# Fitting a nanobody to a bacterial DUF4406 protein

How does a binder hold a surface where acidic side chains sit among greasy ones? Burying a carboxylate costs it its water, while nonpolar patches need a close fit. That was the problem at this site on a bacterial DUF4406 domain-containing protein. Structures and outcomes alike were computed, so every verdict on binding is a prediction.

The target sequence: MKVYLAGPMTGYVGHNFPAFNYAAKVLRDRGFEVINPAELVEDPTKPWEYYMRRDIPLLCECEAIALLPGWTESRGADLEDSIANALGMPEIIVSDYVAPIDQHNIHGKKEPING

The starting nanobody: QVQLVESGGGLVQAEGSLRLSCLVSGDLFDIGLLGWYRQAPGKQREFVARINKNGTKLYADSVRGRFTISKDNSKKTLYLQMGSLQPEDTAVYYCRLRFLDPYWGQGTQVTVSS

Folding the sequences together gives this model.
């Protein structure tokens, strides 16, 4: 089953890449083929639109969307979930695949809001 | 275009139940991502529940097991059945439909007294 991994990056320490990469490993170990957009980021200074234009076609090639914690607060993940819904894609809750003792690995740290 | 009208809010005692309704006018009900959010006094609006077009439901941890989201496609109506209500559930509850852009209802007040 080919799945697209969605979750928050903007405003998180390290762009939340550790949580994305951990989730991708867990799902791949369970036999999923995972599109992990964190693995594809070469330049985190590129604007949101740049990554959305790259990522939406990848989402459309997947059979399901896999949601990381915090996705409801992410502009990109919320949009991706709405697209997946419109396309009739089933969804996977990443936290359901992670043992309770390991849950901290998929919960990123938000950067402090300056202001 | 798309309009969402919530109803069914009110005052209820702790451990009580309410059912919220959201009537959606316009063309996006069948393909939009439908959900409920709430905003308590002095707090940010927070996710409560959502249902996708396949009928798959997701809940915030704080309401899982107590609330049930559902919809009736023929009536273009989204529902939230709220059980075991507690004072901390007191908030304005908003219906949302998202298809590219989000569309919000006006909100309905739910007040849970102890």
């Amino acid at each position: 089953m080919k799945v697209y991994l969605a979750g928050p990056m903007t405003g998180y320490v390290g762009h939340n890449f550790p949580a994305f990469n951990y989730a991708a490993k867990v799902l791949r170990d369970r036999g999923f083929e995972v599109i992990n957009p964190a693995e594809l980021v070469e330049d985190p200074t590129k604007p949101w639109e740049y990554y959305m234009r790259r990522d939406i076609p990848l989402l459309c090639e997947c059979e399901a969307i896999a949601l990381l914690p915090g996705w409801t607060e992410s502009r990109g993940a919320d949009l991706e979930d709405s697209i997946a819904n419109a396309l009739g894609m089933p969804e996977i809750i990443v936290s359901d695949y992670v043992a309770p003792i390991d849950q901290h690995n998929i919960h990123g740290k938000k950067e402090p809001i300056n202001g | 275009q798309v309009q969402l009208v919530e109803s069914g809010g009110g005052l209820v005692q702790a451990e009580g139940s309410l059912r919220l309704s959201c009537l959606v006018s316009g063309d996006l009900f069948d393909i939009g991502l439908l959900g409920w959010y709430r905003q308590a006094p002095g707090k940010q609006r927070e996710f409560v529940a959502r249902i996708n077009k396949n009928g798959t439901k997701l809940y915030a941890d704080s309401v899982r097991g107590r609330f049930t989201i559902s919809k009736d496609n023929s009536k273009k109506t989204l529902y939230l059945q709220m059980g075991s209500l507690q004072p901390e559930d007191t908030a304005v509850y908003y219906c949302r439909l998202r298809f590219l852009d989000p569309y919000w209802g006006q909100g309905t007040q739910v007040t849970v007294s102890s």

Numbering runs sequentially along each chain, not by an antibody scheme. At the outset, the binder's R50 formed salt bridges with the target's D81 and E91, its R96 and R98 paired with D78, and its CDR1 and CDR2 loops met at N85. Every replacement was made in the binder, on the best design so far.

## Trial 1: F99Y

We began in CDR3, where F99 rested against the target's A86. For the F99Y variant, the interface was predicted to bind worse, and the replacement was dropped. The complex could no longer be placed reliably. Perhaps the added hydroxyl was unwelcome near a nonpolar contact.

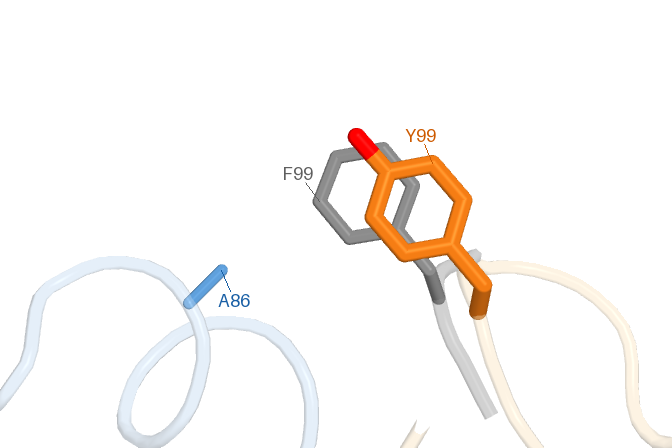
F99Y beside the target's A86, with the old side chain gray, the new one orange and target residues blue. Only one of the repeated predictions is pictured each time, with dashes for its possible hydrogen bonds; the description keeps to bonds found in a majority of the models.

## Trial 2: L33I, N52I, T56I and F99L

In CDR1, L33 lay against the target's D81, S82 and N85. In CDR2, N52 grazed N85 and E91, and T56 grazed E91; F99 covered A86. In the calculations, these replacements appeared to compromise binding severely and were discarded. No dependable arrangement emerged, and the blame could not be assigned to any one change.

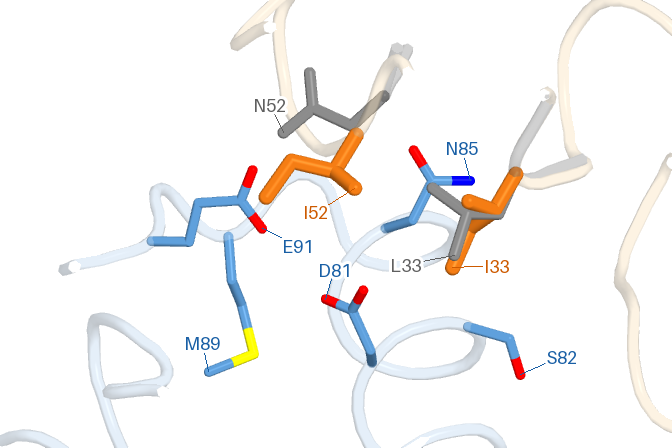
L33I and N52I, overlaid on the earlier pose, with the target's D81, S82, N85, M89 and E91.

## Trial 3: L33I, N54Q, T56H and D101L

L33 and T56 sat as before. N54 in CDR2 brushed the target's G88, M89 and P90, while D101 in CDR3 had no lasting contact. This variant was predicted to be affinity-enhancing and became the best design so far.

I33 kept leucine's partners, Q54 brushed only G88, and L101 stayed clear of the target. H56 hydrogen-bonded to E91 and leaned on I93. A ring that is both polar and flat plausibly suits that mixed spot, but the four replacements shared the credit.

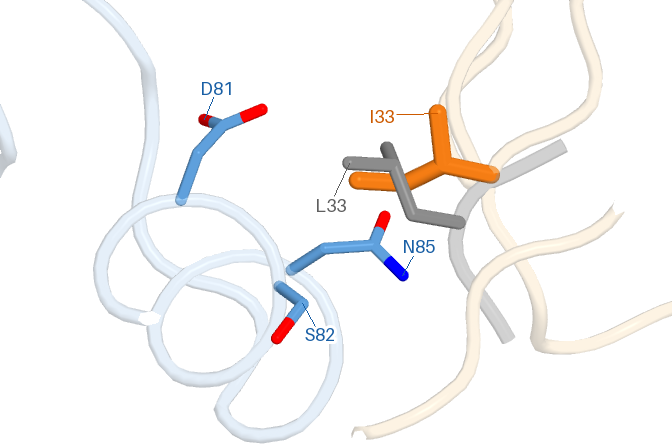
L33I with the target's D81, S82 and N85.

## Trial 4: K53N

K53 in CDR2 lay against the target's N85, bonded to it through its own backbone, and hydrogen-bonded to the backbones of N85 and A86. With K53N, the modelled association seemed to improve, and the replacement was kept.

N53 retained the N85 contacts and gave up the bond to A86, while the binder's Q54 gained a hydrogen bond to the backbone of M89. The shorter amide may have let the loop settle more comfortably.

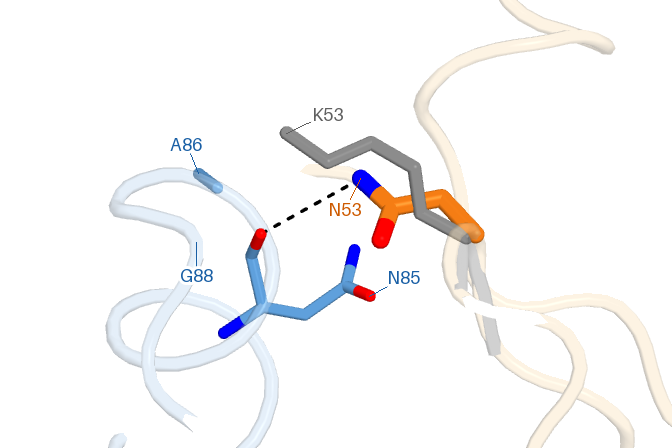
K53N with the target's N85, A86 and G88.

## Trial 5: I31E, R50K, F99P and L100E

The backbone of I31 in CDR1 bonded to the target's N85, and R50 in CDR2 bridged D81 and E91 while touching W71. In CDR3, F99 met A86 and L100 skimmed L79 and S82. This variant was predicted to bind far worse and was set aside. Its position on the target was uncertain. New carboxylates near an acidic surface, a shorter cation and a constraining proline were all possible causes.

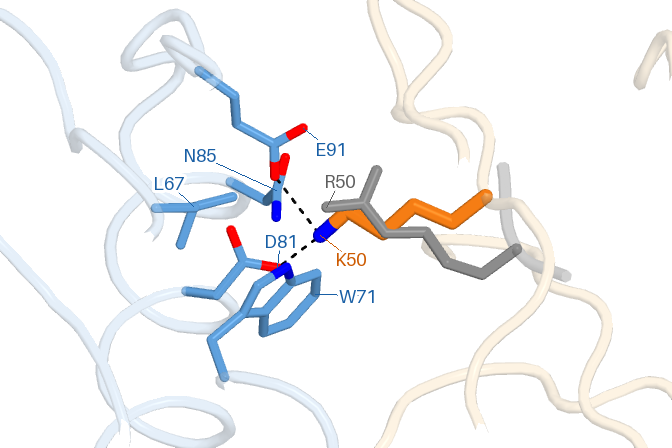
R50K with the target's L67, W71, D81, N85 and E91.

## Trial 6: R98N

R98 in CDR3 formed a salt bridge with the target's D78 and rested on S82. By prediction, R98N appeared to compromise binding, so arginine stayed.

N98 bonded to the backbone of D78 instead. The binder's Q54 gained contact with G88 and the L100 backbone bonded to S82, but N52 lost a hydrogen bond it had acquired to E91, and F99 left A86. The new contacts apparently could not repay those losses and the missing ion pair.

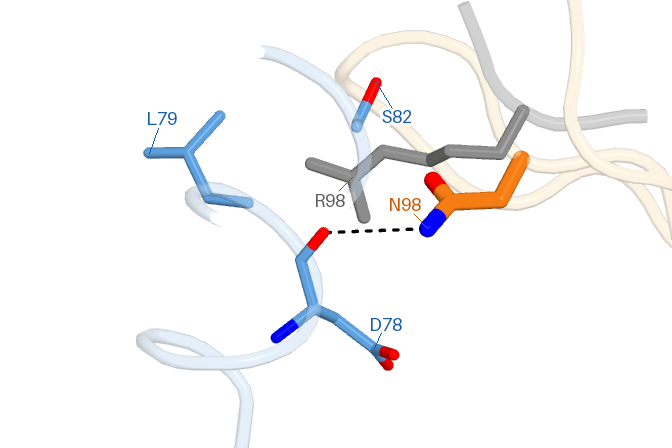
R98N with the target's D78, L79 and S82.

## Trial 7: L58I

L58 in CDR2 nestled against the target's W71 and I93. Variant L58I was computed to be affinity-enhancing and was carried forward.

I58 touched the same residues. The binder's Q54 settled onto G88, while R50 lost contact with W71 and R98 with S82. Branching nearer the backbone may have suited this hydrophobic patch, though the contacts did not clearly explain the gain.

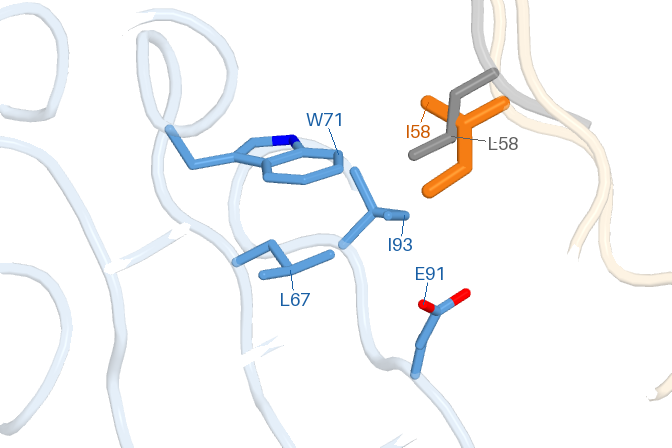
L58I with the target's L67, W71, E91 and I93.

## Trial 8: N52G

N52 now hydrogen-bonded to the target's E91. With N52G, the predicted association deteriorated sharply, and asparagine was retained.

Glycine only grazed N85, and the binder's Q54 lost both G88 and its bond to M89. This suggested that the asparagine both engaged E91 and braced the neighboring loop.

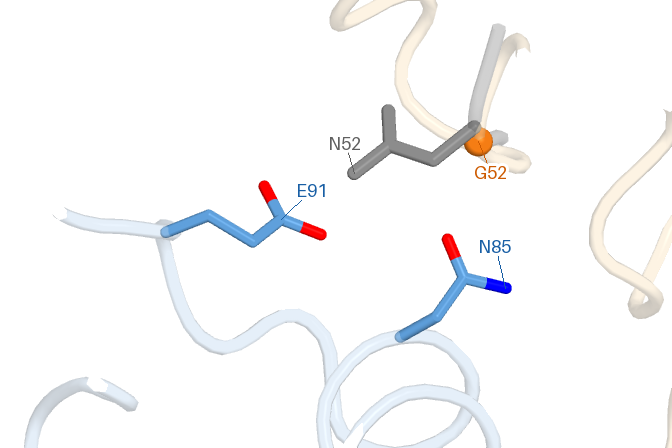
N52G with the target's N85 and E91.

## Trial 9: I31L, G32H, N52L and Q54H

The I31 backbone bonded to the target's N85, which G32 only brushed. N52 held E91, and Q54 lay on G88 and bonded to the M89 backbone. For this variant, the interface was expected to bind far worse, and it went no further. The model gave no trustworthy placement. Leucine could not supply the bond from position 52, but the other replacements may also have contributed.

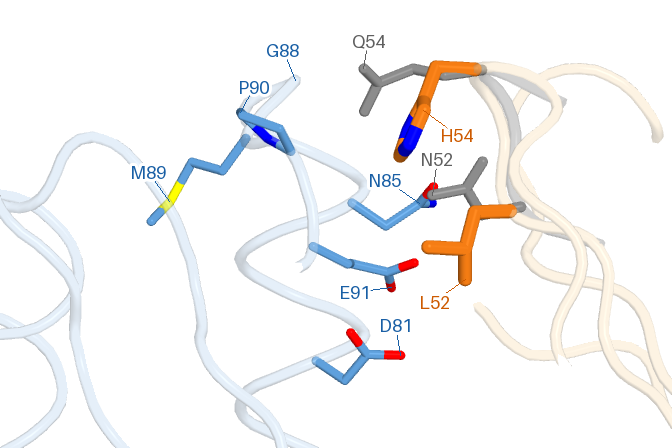
Q54H and N52L, overlaid on the earlier pose, with the target's D81, N85, G88, M89, P90 and E91.

## Trial 10: R96N

R96 in CDR3 made a salt bridge with the target's D78. In the model, R96N appeared to compromise binding heavily and was rejected. N96 made no lasting contact with the target, probably because it lacked both arginine's reach and its charge.

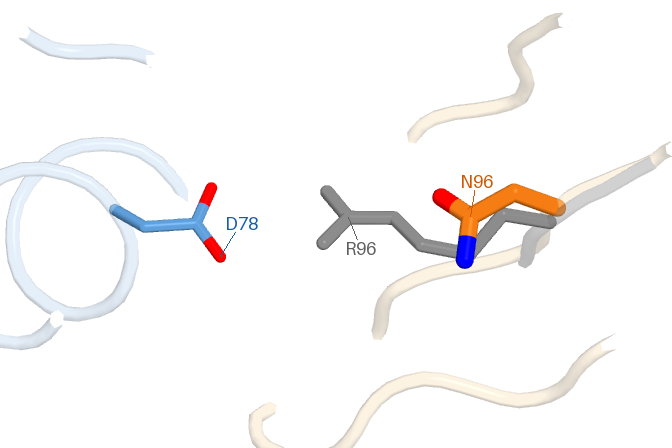
R96N with the target's D78.

## Trial 11: R98K

R98 now lay against the target's D78 as well as pairing with its charge. Variant R98K was predicted to be affinity-lowering and was not kept.

K98 preserved the salt bridge and touched S82, but no longer nestled against D78. Charge alone was evidently insufficient; arginine's broad, flat guanidinium may fit this carboxylate better.

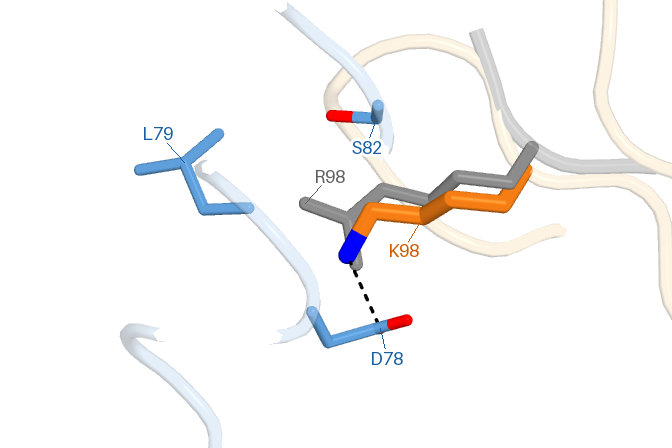
R98K with the target's D78, L79 and S82.

## Trial 12: G32S, R50I, F99Y and L100D

G32 brushed the target's N85, R50 bridged D81 and E91, F99 rested on A86, and L100 skimmed L79, S82 and I83. With these replacements, the computed association deteriorated greatly, and the best design so far stood. No clear binding mode remained. Removing a cation and adding an acid seemed a poor match for this surface, although F99Y had also been unfavorable alone.

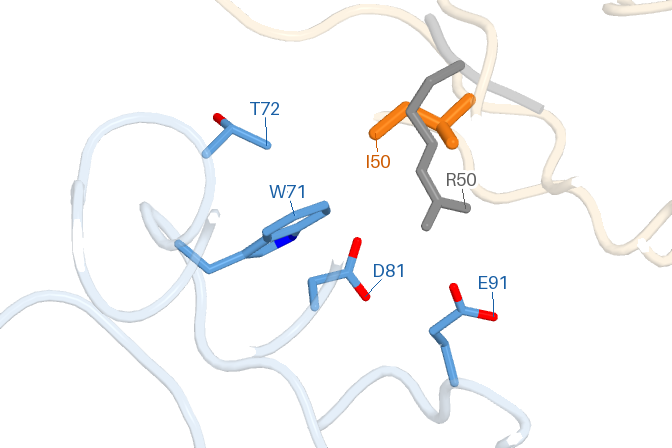
R50I with the target's W71, T72, D81 and E91.

## Trial 13: R96Y

Again the starting point was R96, paired with the target's D78. The R96Y variant was predicted to bind worse and was dropped.

Y96 hydrogen-bonded to D78, and the binder's R98 regained S82. The penalty was milder than with asparagine, suggesting that reaching D78 mattered and that reaching it with a positive charge was better still.

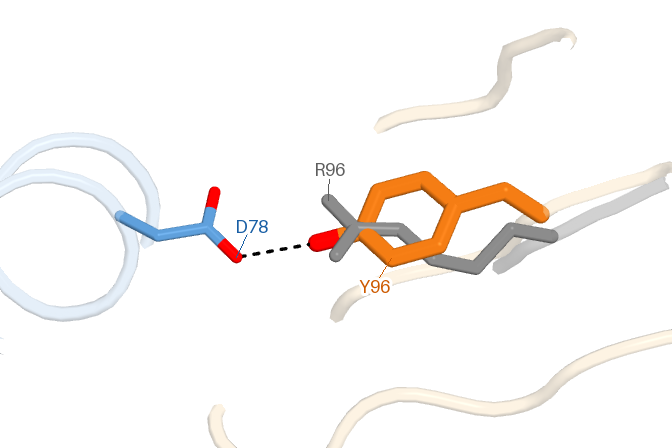
R96Y with the target's D78.

## Trial 14: L100T

L100 made only glancing contact with the target's L79, S82 and I83. In the predictions, L100T appeared to compromise binding, so leucine remained. T100 had no persistent partner. Even loose cover over those mostly nonpolar residues may have been useful.

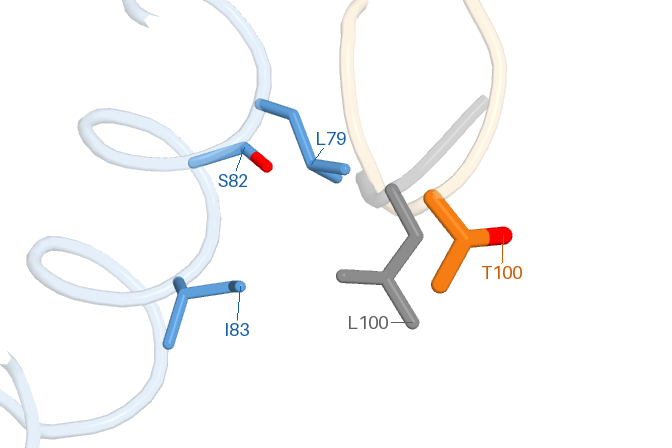
L100T with the target's L79, S82 and I83.

## Trial 15: N52K

N52 supplied its hydrogen bond to the target's E91. Variant N52K was computed to be strongly affinity-lowering and was discarded.

The complex could not be positioned with any certainty, although lysine might in principle pair with glutamate. Together with the glycine result, this suggested a need for a compact hydrogen-bonding side chain.

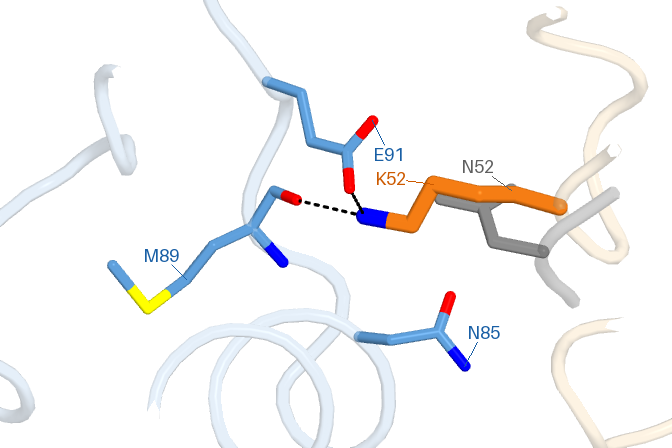
N52K with the target's N85, M89 and E91.

## Trial 16: I33K, R50Y, R96L and F99Y

I33 lay against the target's D81 and N85, R50 bridged D81 and E91, R96 paired with D78, and F99 met A86. With these replacements, the modelled association deteriorated badly, and none was adopted. No reliable complex resulted. Losing arginine pairings on both sides of the site was a plausible cause, though it was not tested in isolation.

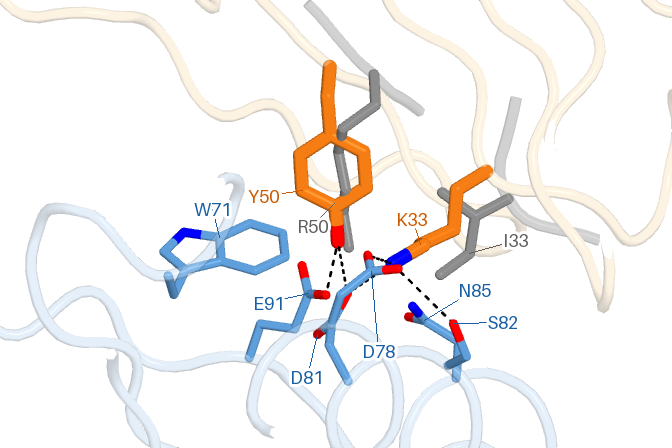
I33K and R50Y with the target's W71, D78, D81, S82, N85 and E91.

## Trial 17: R98N

This replacement returned on a design that now carried I58, with R98 lying against the target's D78 and salt-bridged to it. The variant was again predicted to bind worse and was not kept.

N98 hydrogen-bonded to D78. The binder's R50 regained W71 and the L100 backbone bonded to S82, while H56 lost its close fit against E91 and I58 left W71. Once more, a neutral bond seemed a poor substitute for the ion pair.

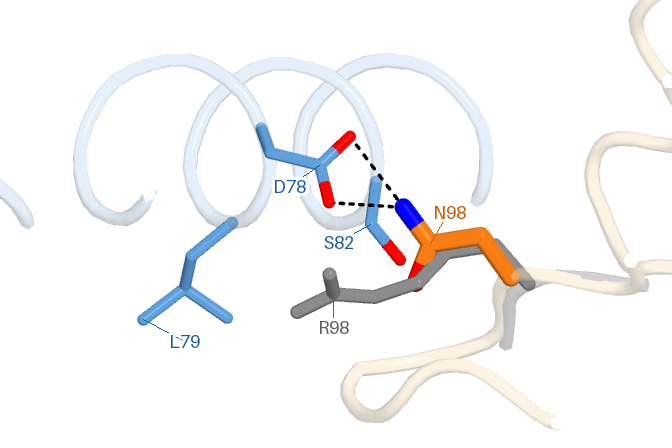
R98N with the target's D78, L79 and S82.

## What this target wants from a binder

The best design overall came from trial 7 and carried L33I, K53N, N54Q, T56H, L58I and D101L. It was predicted to bind far better than the start, with moderate confidence in the modelled interface.

Its sequence: QVQLVESGGGLVQAEGSLRLSCLVSGDLFDIGILGWYRQAPGKQREFVARINNQGHKIYADSVRGRFTISKDNSKKTLYLQMGSLQPEDTAVYYCRLRFLLPYWGQGTQVTVSS

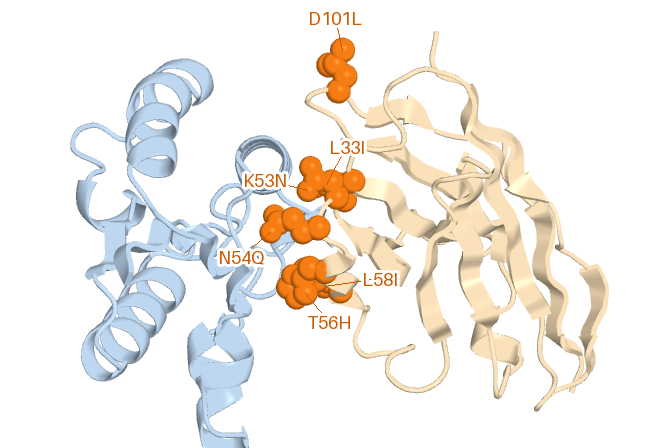
The final complex, with the target pale blue, the binder pale orange and side chains that differ from the start as orange spheres.

The predictions favored arginines at binder positions 96 and 98, facing the target's D78. R50 bridged D81 and E91 and seemed worth keeping, though it was only ever replaced alongside other residues.

In CDR2, they favored asparagine at 52 for E91 and at 53 for N85, which also held the backbone of the binder's I31. Q54 against the target's G88 and M89, and H56 against E91 and I93, belonged to the improved design without being individually tested.

Nonpolar side chains completed the fit, with isoleucine preferred at binder position 58 for the target's W71 and I93, phenylalanine at 99 for A86, and leucine at 100 near L79 and I83. The binder's I33 covered D81 and N85, and its framework residue F47 met T72.

The predictions argued against neutralizing either arginine at D78, using lysine at 98, putting glycine or lysine at 52, and placing tyrosine at 99 or threonine at 100. Added acids appeared only in unfavorable combinations, so they remained suspect.